The target is a putative pre-16S rRNA nuclease from Mycoplasma todarodis, possibly just one domain of it. The site combines a loop near the start of the chain, the end of a C-terminal helix and both termini.

Target sequence: MARKIGLDLGSRSLGIALSDPLNFTAQGKENFRFDERDWETALNRLSDYFQEYDIDTIVLGYVTYPSGDKSDTTYMIEEFRGLLEQKFDVPIIYIDEANTTNKAHEIMIKANVSRKKRKQSKDKLAAQLILEDYLMRI

The starting design is a helical minibinder of 87 residues: MSEEERERERKLRRLLRIIRRRIRALKDYQKENGVYNEASEAMLRMFRRLHRIAEERRSIALAKFIIAGLAAYLQEVIAAIEAKRAQ

The two are predicted to dock like this:
């Protein structure tokens, strides 16, 4: 069964999660870092996953202001989505990540994870939560 | 029925549908990889019985428990396949 890949985009990072062979659960794989808005480097790293795994869906975190208005982050995500469409021939699904990043942070504070480890792990966990949300919809 | 009750019912139906699909996917996966047998079918029958109980009781808690159990069982199935391929 083809796998699903979950993405949490930041200006200098890409959180990546991958589903298991039957798409029951998500596992955070990494928080890949790159120079600010260096999308080419992020896309090349993502291509490595497509070469290693049979992936049929990209699940991309999507965020707006609480009002529903688009933020600078929203436009950045939409720009990246366009690049994903050009490079990968698979459906791209948005998952609203209202609170998923905050939930990841709160989980790690409760587990008494250091501030440095919390930052490094937060985006990986966020991608995992985004993908888990999608897997519970299909 | 209240809006809260309708939302709870939609969530329950979604969870029950997920369980049904995942039990079927497990069976197919076991067959494709040569690890389907009497013991694996007994496990699947247990999940189907729990699924029926969750449906009858309208229990979100039991449905979530079953989903977690299916994920744990899949890890055992993957390990069994890998062990078989290593022989």
């Amino acid at each position: 069964m083809a796998r699903k890949i979950g993405l949490d985009l930041g200006s200098r990072s890409l959180g990546i999660a991958l589903s298991d062979p039957l798409n029951f659960t998500a596992q955070g794989k990494e928080n890949f870092r790159f120079d600010e808005r260096d999308w080419e480097t992020a896309l090349n790293r993502l291509s490595d996953y497509f070469q290693e795994y049979d992936i049929d869906t990209i699940v991309l975190g999507y965020v707006t202001y609480p009002s529903g208005d688009k933020s600078d982050t929203t436009y950045m995500i939409e720009e990246f989505r366009g690049l994903l469409e050009q490079k990968f021939d698979v459906p791209i699904i948005y998952i609203d990540e209202a609170n998923t990043t905050n939930k990841a942070h709160e989980i790690m504070i409760k587990a008494n994870v250091s501030r440095k480890k919390r930052k490094q792990s937060k985006d990986k966990l966020a991608a995992q939560l985004i993908l888990e949300d999608y897997l519970m919809r299909i | 029925m209240s809006e809260e009750e309708r939302e709870r019912e939609r969530k329950l139906r979604r969870l029950l549908r997920i369980i049904r699909r995942r039990i079927r996917a497990l069976k197919d996966y076991q067959k494709e990889n040569g690890v389907y047998n009497e013991a694996s079918e007994a496990m699947l029958r247990m999940f189907r019985r729990l699924h029926r109980i969750a449906e009858e009781r309208r229990s979100i808690a039991l449905a979530k428990f079953i989903i977690a159990g299916l994920a744990a069982y899949l890890q055992e199935v993957i390990a069994a396949i890998e062990a078989k391929r290593a022989q």

The target's loop runs from D20 to T25, with hydrophobic side chains at P21, L22 and F24. Its M1 and the stretch from L135 to I138 complete the site. From the binder's helix 1, I18 rests on target M136, L26 on target L22 and F24, and Y29 on target L22. Binder R22 lies against target F24 and hydrogen-bonds to the backbone of F24 and L135. From helix 3, L74 meets target D20, L22 and F24, while I78 meets target P21. All structures here are predicted, and every binding outcome is computed from them rather than measured.

What happens when the starting design, the first template, takes R20K, E56R and L70Q?

It becomes a poorer predicted binder. Binder positions 20 and 56 have no lasting contact with the target, and position 70 only grazes target F24 with either side chain. Elsewhere, binder R21 gains a hydrogen bond to the backbone of target I138, but R22 loses its bond to target L135, and L26 leaves target L22. Polar glutamine may unsettle the hydrophobic packing nearby.

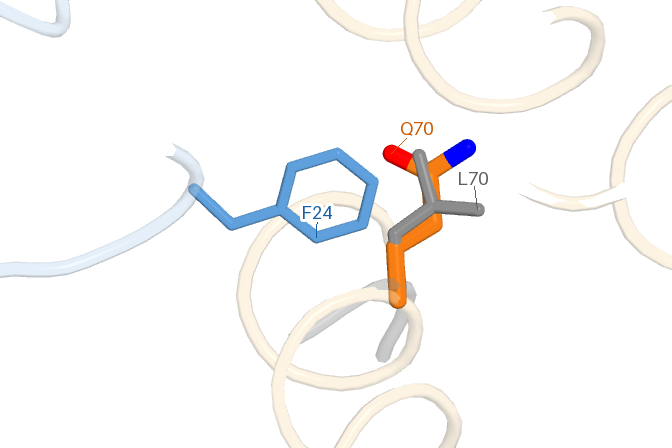
L70Q beside target F24, with the old side chain in gray, the new one in orange and the target in blue. In every panel, a dashed line is a polar contact in that particular model; the discussion ignores those that don't recur across predictions.

How do R21K, A39G and L74G fare?

The variant is more likely to bind, by the model, and becomes the template. Binder K21 skims target I138 as arginine did, and position 39 stays out of contact. G74 gives up leucine's packing on the target loop, yet binder Q75 now hydrogen-bonds to target D20, and I78 extends its contacts to target D20 and L22. Removing bulk plausibly lets helix 3 settle closer, though the trial does not isolate that swap.

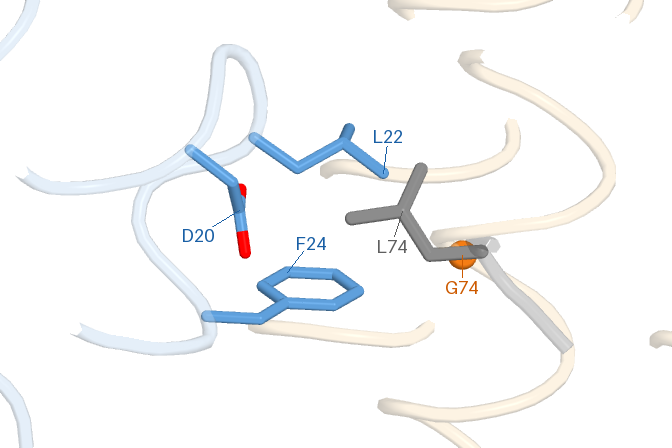
L74G with target D20, L22 and F24.

What comes of R14V, A25V and L70A?

Together they are expected to reduce affinity, so the template stays. Binder V25 gains packing on target F24, and K21 on target I138, while positions 14 and 70 remain marginal contacts. Binder R22, however, loses its hydrogen bond to target L135. That also happened alongside L70Q, suggesting that L70 helps support the arginine's placement.

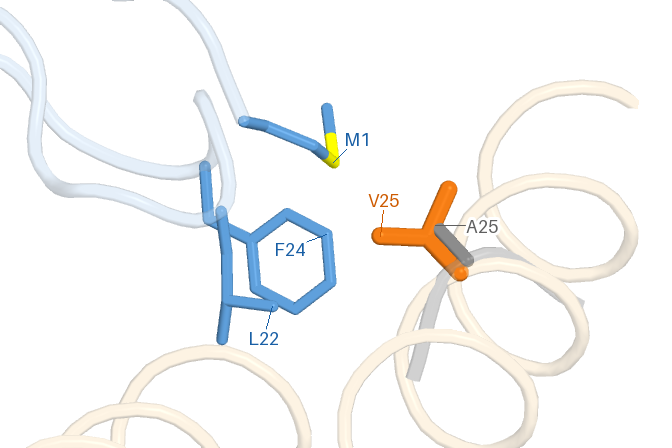
A25V with target M1, L22 and F24.

What if the binder carries A25N, L26P and I78L?

It is far less likely to bind, by the model, and the swaps are dropped. The variant cannot be placed reliably on the target, so its contacts are unknown. In the template, L26 and I78 both lean on the target loop. Proline, which lacks the backbone hydrogen donor a helix needs, is a likely culprit.

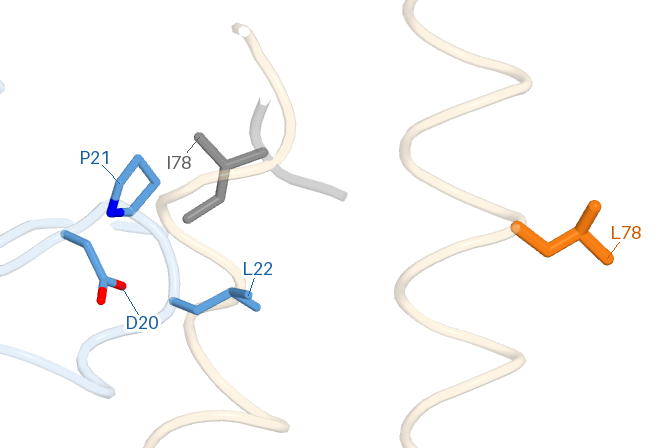
I78L, laid onto the template's pose, with target D20, P21 and L22.

Do I67L and L70F change the prediction?

Yes, they make a much poorer predicted binder and are not kept. Binder L67 now packs against target M136 and F70 against target F24, both previously faint contacts, and binder E82 gains a salt bridge to target R3. These added contacts do not explain the decline.

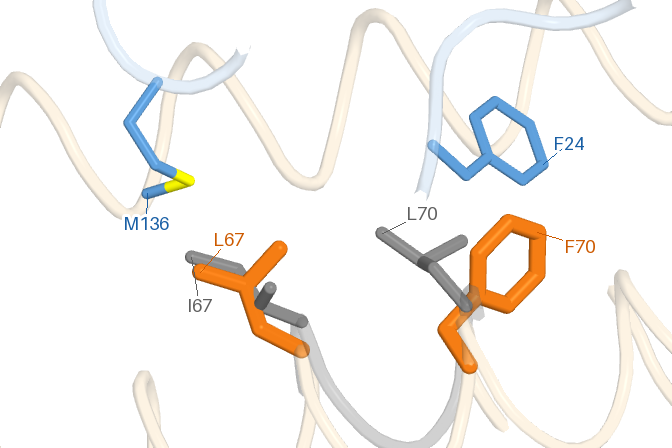
L70F and I67L with target F24 and M136.

Where do L15M, I18Y and G74L lead?

They are expected to reduce affinity sharply, leaving no trustworthy complex, and are discarded. In the template, I18 packs against target M136 and L15 brushes it. Tyrosine may be too large for that spot, while leucine at binder position 74 may undo the new fit of helix 3. The starting design accommodates that leucine, so it is unlikely to be the whole cause.

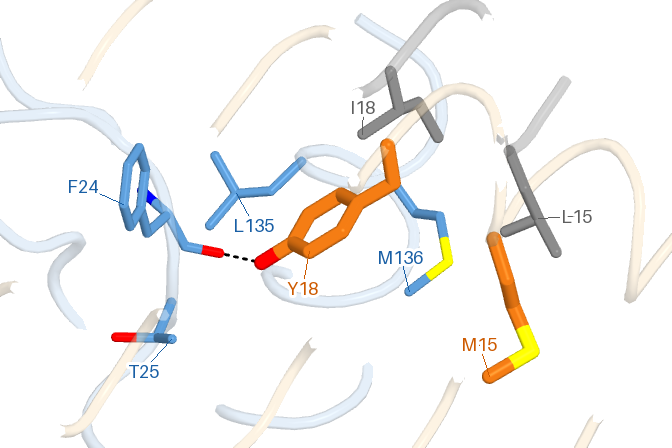
I18Y and L15M with target F24, T25, L135 and M136.

What is the effect of R22L with Q75I?

Binding becomes far less likely, by the model, and the template stands. Binder R22 had bonded to the target backbone at F24 and L135, and Q75 to target D20. Neither hydrocarbon replacement can form side-chain hydrogen bonds, which may be why no dependable binding position emerges.

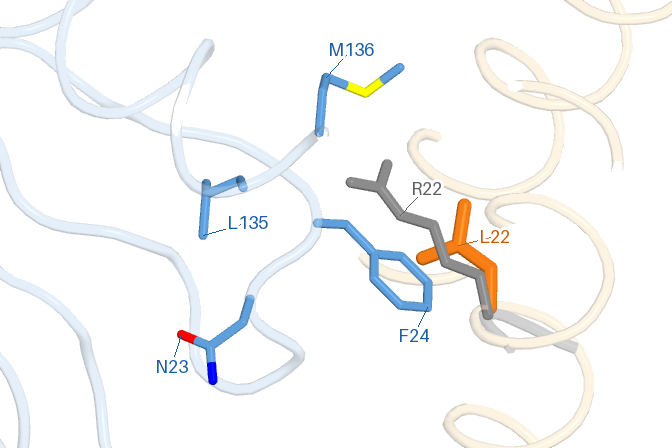
R22L, laid onto the template's pose, with target N23, F24, L135 and M136.

How does the template respond to L26W and Q75G?

The result is a far poorer predicted binder of uncertain placement, and it is set aside. Tryptophan may crowd the spot where binder L26 meets target L22. Glycine removes the side chain that bonds to target D20 and, next to binder G74, could also loosen helix 3.

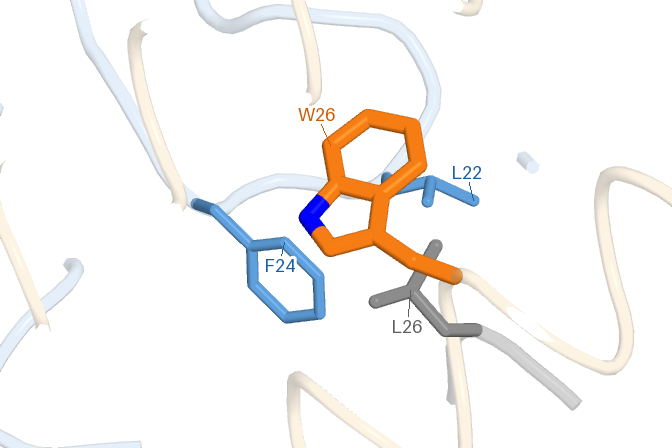
L26W with target L22 and F24.

What do R17N, K21R and A25V bring?

Predicted affinity is about the same, so the template is unchanged. Binder R21 hydrogen-bonds to the backbone of target I138 and V25 settles against target F24, while N17 loses a faint contact with target R137. The gains may be too small to matter, or may be offset by the loss.

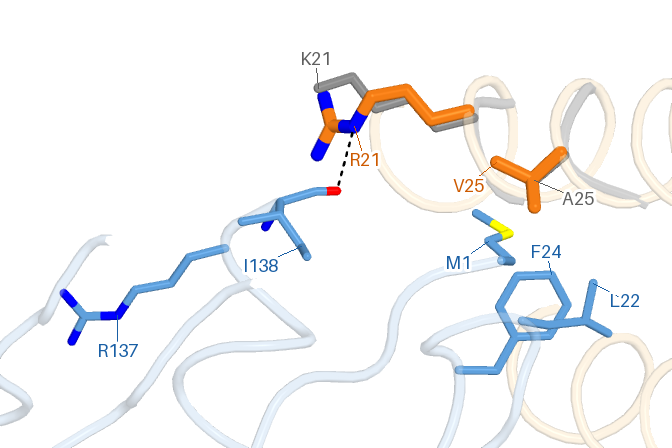
A25V and K21R with target M1, L22, F24, R137 and I138.

What about L26D and E82R?

This pair is expected to reduce affinity greatly and is not carried forward. No reliable complex is predicted. Aspartate puts a charge where binder L26 had covered the hydrophobic target L22, which seems more costly than altering E82, a residue that only skims target P21.

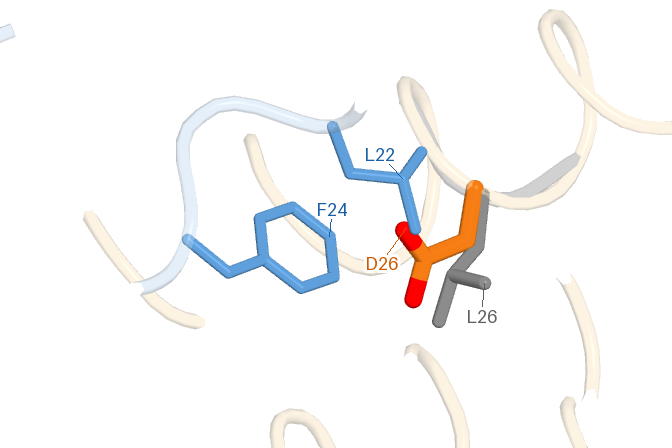
L26D, laid onto the template's pose, with target L22 and F24.

How does R22L fare when paired with A71T?

The variant is much less likely to bind, by the model, has no clear placement and is dropped. Binder A71 sits just within reach of target F24 and T25, where branched threonine might crowd. The simpler inference is that losing arginine's bonds to the target backbone hurts even with binder Q75 intact.

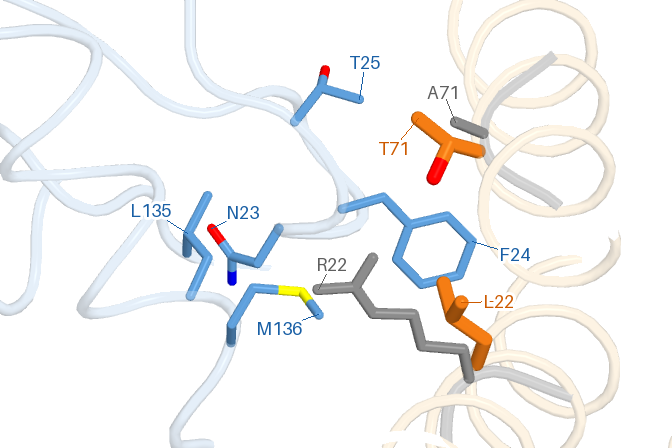
R22L and A71T, laid onto the template's pose, with target F24, T25 and L135.

What follows from I18L and R22F?

They give a far poorer predicted binder whose contacts cannot be trusted, and the template stays. Leucine preserves the hydrophobic character facing target M136. Phenylalanine could in principle lie against target F24 as arginine does, but it cannot donate the hydrogen bonds, which makes it the stronger suspect.

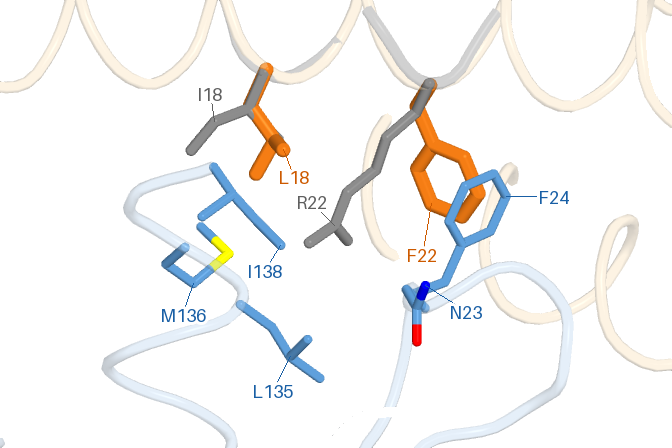
R22F and I18L, laid onto the template's pose, with target F24, L135 and M136.

And R22E together with G74Y?

A large drop in affinity is expected, with no credible binding position, so neither swap is kept. Glutamate offers a negative charge to target backbone carbonyls that need a donor. Tyrosine also adds bulk near target L22, where the template has only glycine. Either could be enough to disrupt the fit.

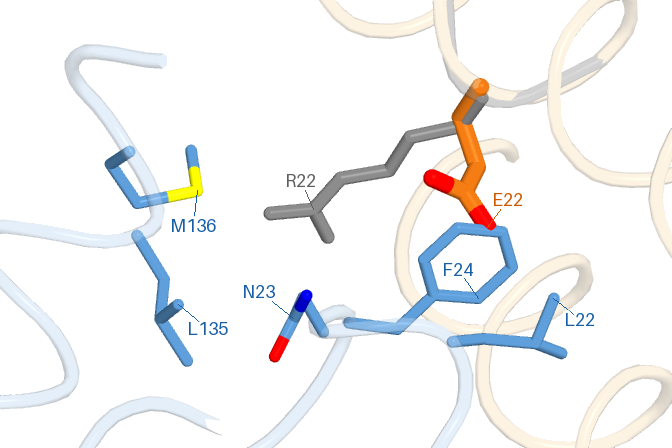
R22E, laid onto the template's pose, with target L22, N23, F24, L135 and M136.

What do R14M and R17T do?

The variant is about as likely to bind, by the model, and the template is retained. The two binder arginines only brush target M136 and R137, respectively, and their replacements make no lasting contact. This edge of the interface appears to contribute little.

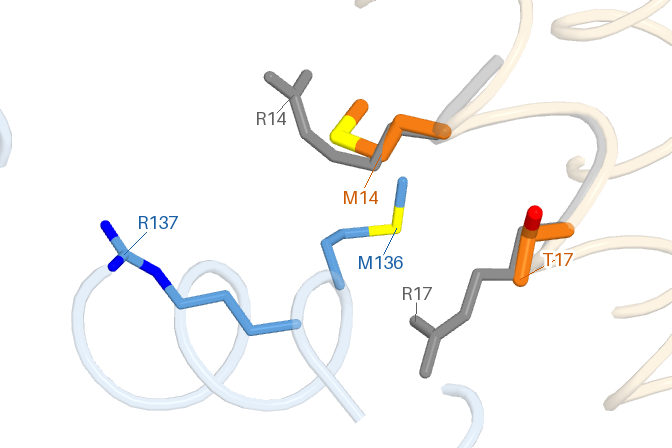
R14M and R17T with target M136 and R137.

How do A25I and E76K turn out?

They are expected to enhance affinity, and both enter the template. Binder A25 had hardly reached target M1, L22 and F24, whereas I25 packs against the F24 ring. Position 76 has no steady contact before or after, so isoleucine is the likelier contributor, although untested alone. Valine reached the same ring in earlier trials without a net gain, so the exact shape or the accompanying swaps probably matter.

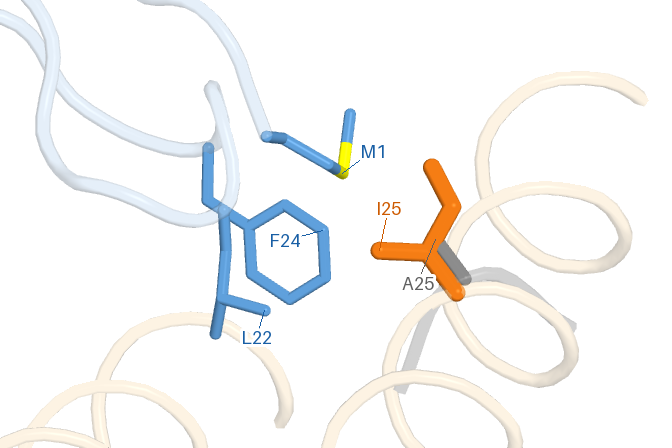
A25I with target M1, L22 and F24.

What happens with I18L, L26V and I78L?

The variant is a comparable predicted binder and does not replace the template. Binder positions 18, 26 and 78 keep their packing on target M136, F24 and the D20 to L22 stretch, respectively. Binder Q75 loses its bond to target D20, while R14 gains one to the backbone of target M136 and I67 packs against that residue. This tolerance suggests that I18L and I78L were not the main problem in their earlier trials.

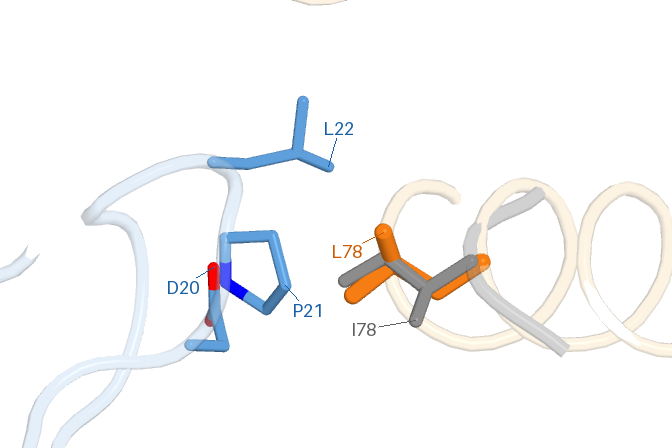
I78L with target D20, P21 and L22.

Where do R17K, I25M and Y29L leave the design?

It is far less likely to bind, by the model, and the swaps are discarded. Binder M25 still lies against target F24, but L29 scarcely reaches target L22, and K17 has no steady contact. Binder Q75 and I78 both lose their hold on target D20. The shorter side chain at binder position 29 may weaken the grip on the whole loop, though flexible methionine could contribute.

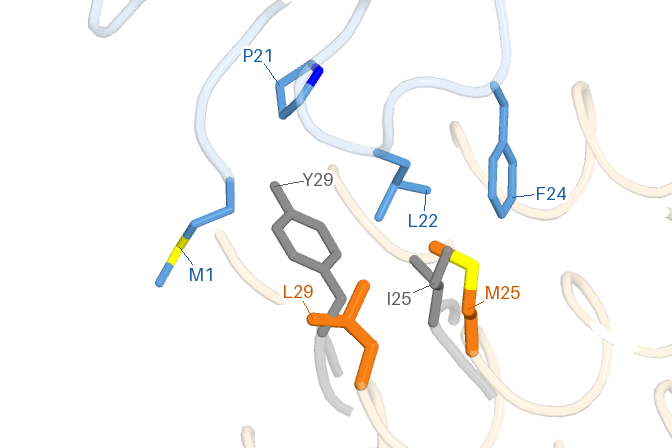
I25M and Y29L with target M1, P21, L22 and F24.

What results from R17Y, R22H and I78M?

They make a much poorer predicted binder and are not adopted. Binder M78 keeps the contacts with target D20, P21 and L22, and Y17 just grazes target I138. Binder H22 still rests on target F24 but makes neither backbone hydrogen bond, and Q75 loses its bond to target D20. Histidine is probably too short to stand in for arginine.

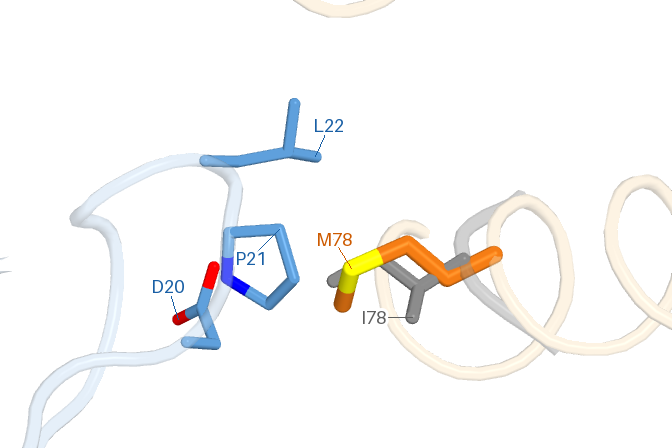
I78M with target D20, P21 and L22.

The best design overall carries R21K, A25I, A39G, L74G and E76K. It is a better predicted binder than the starting design, and its interface is modelled with confidence.

Final sequence: MSEEERERERKLRRLLRIIRKRIRILKDYQKENGVYNEGSEAMLRMFRRLHRIAEERRSIALAKFIIAGLAAYGQKVIAAIEAKRAQ

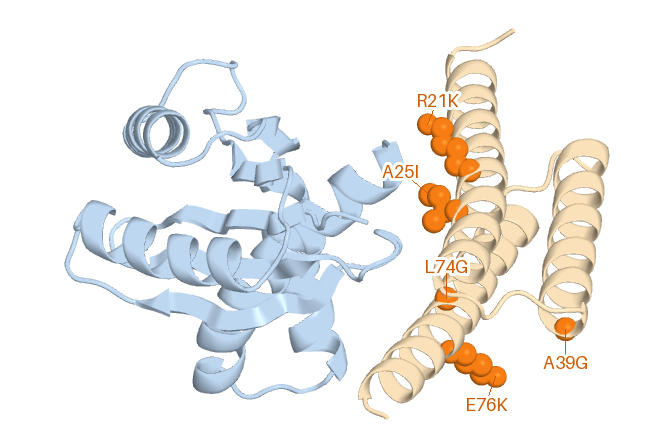
The whole final complex, with the target in pale blue, the binder in pale orange and the side chains that differ from the start as orange spheres.

What does this target want from a binder?

The predictions favor arginine at binder position 22, where it lies on target F24 and bridges the backbone of F24 and L135. Every trial that replaces it fares far worse, although each includes other swaps. Around it, they favor hydrophobic binder side chains: I18 on target M136, I25 and L26 on target F24, aromatic Y29 on target L22, and I78 across target D20 to L22. Similar aliphatic residues appear acceptable at binder positions 18, 26 and 78. On helix 3, the favored arrangement has glycine at 74, with Q75 hydrogen-bonding to target D20.

The predictions argue against proline, aspartate or tryptophan at binder position 26, a large ring at 18, bulk at 74, and replacing L70 despite its slight contact. Since the swaps come in groups, these cautions remain inferences. Extra contacts alone do not reliably improve predicted binding, and the favored designs combine close packing on the target loop with hydrogen bonds from both R22 and Q75.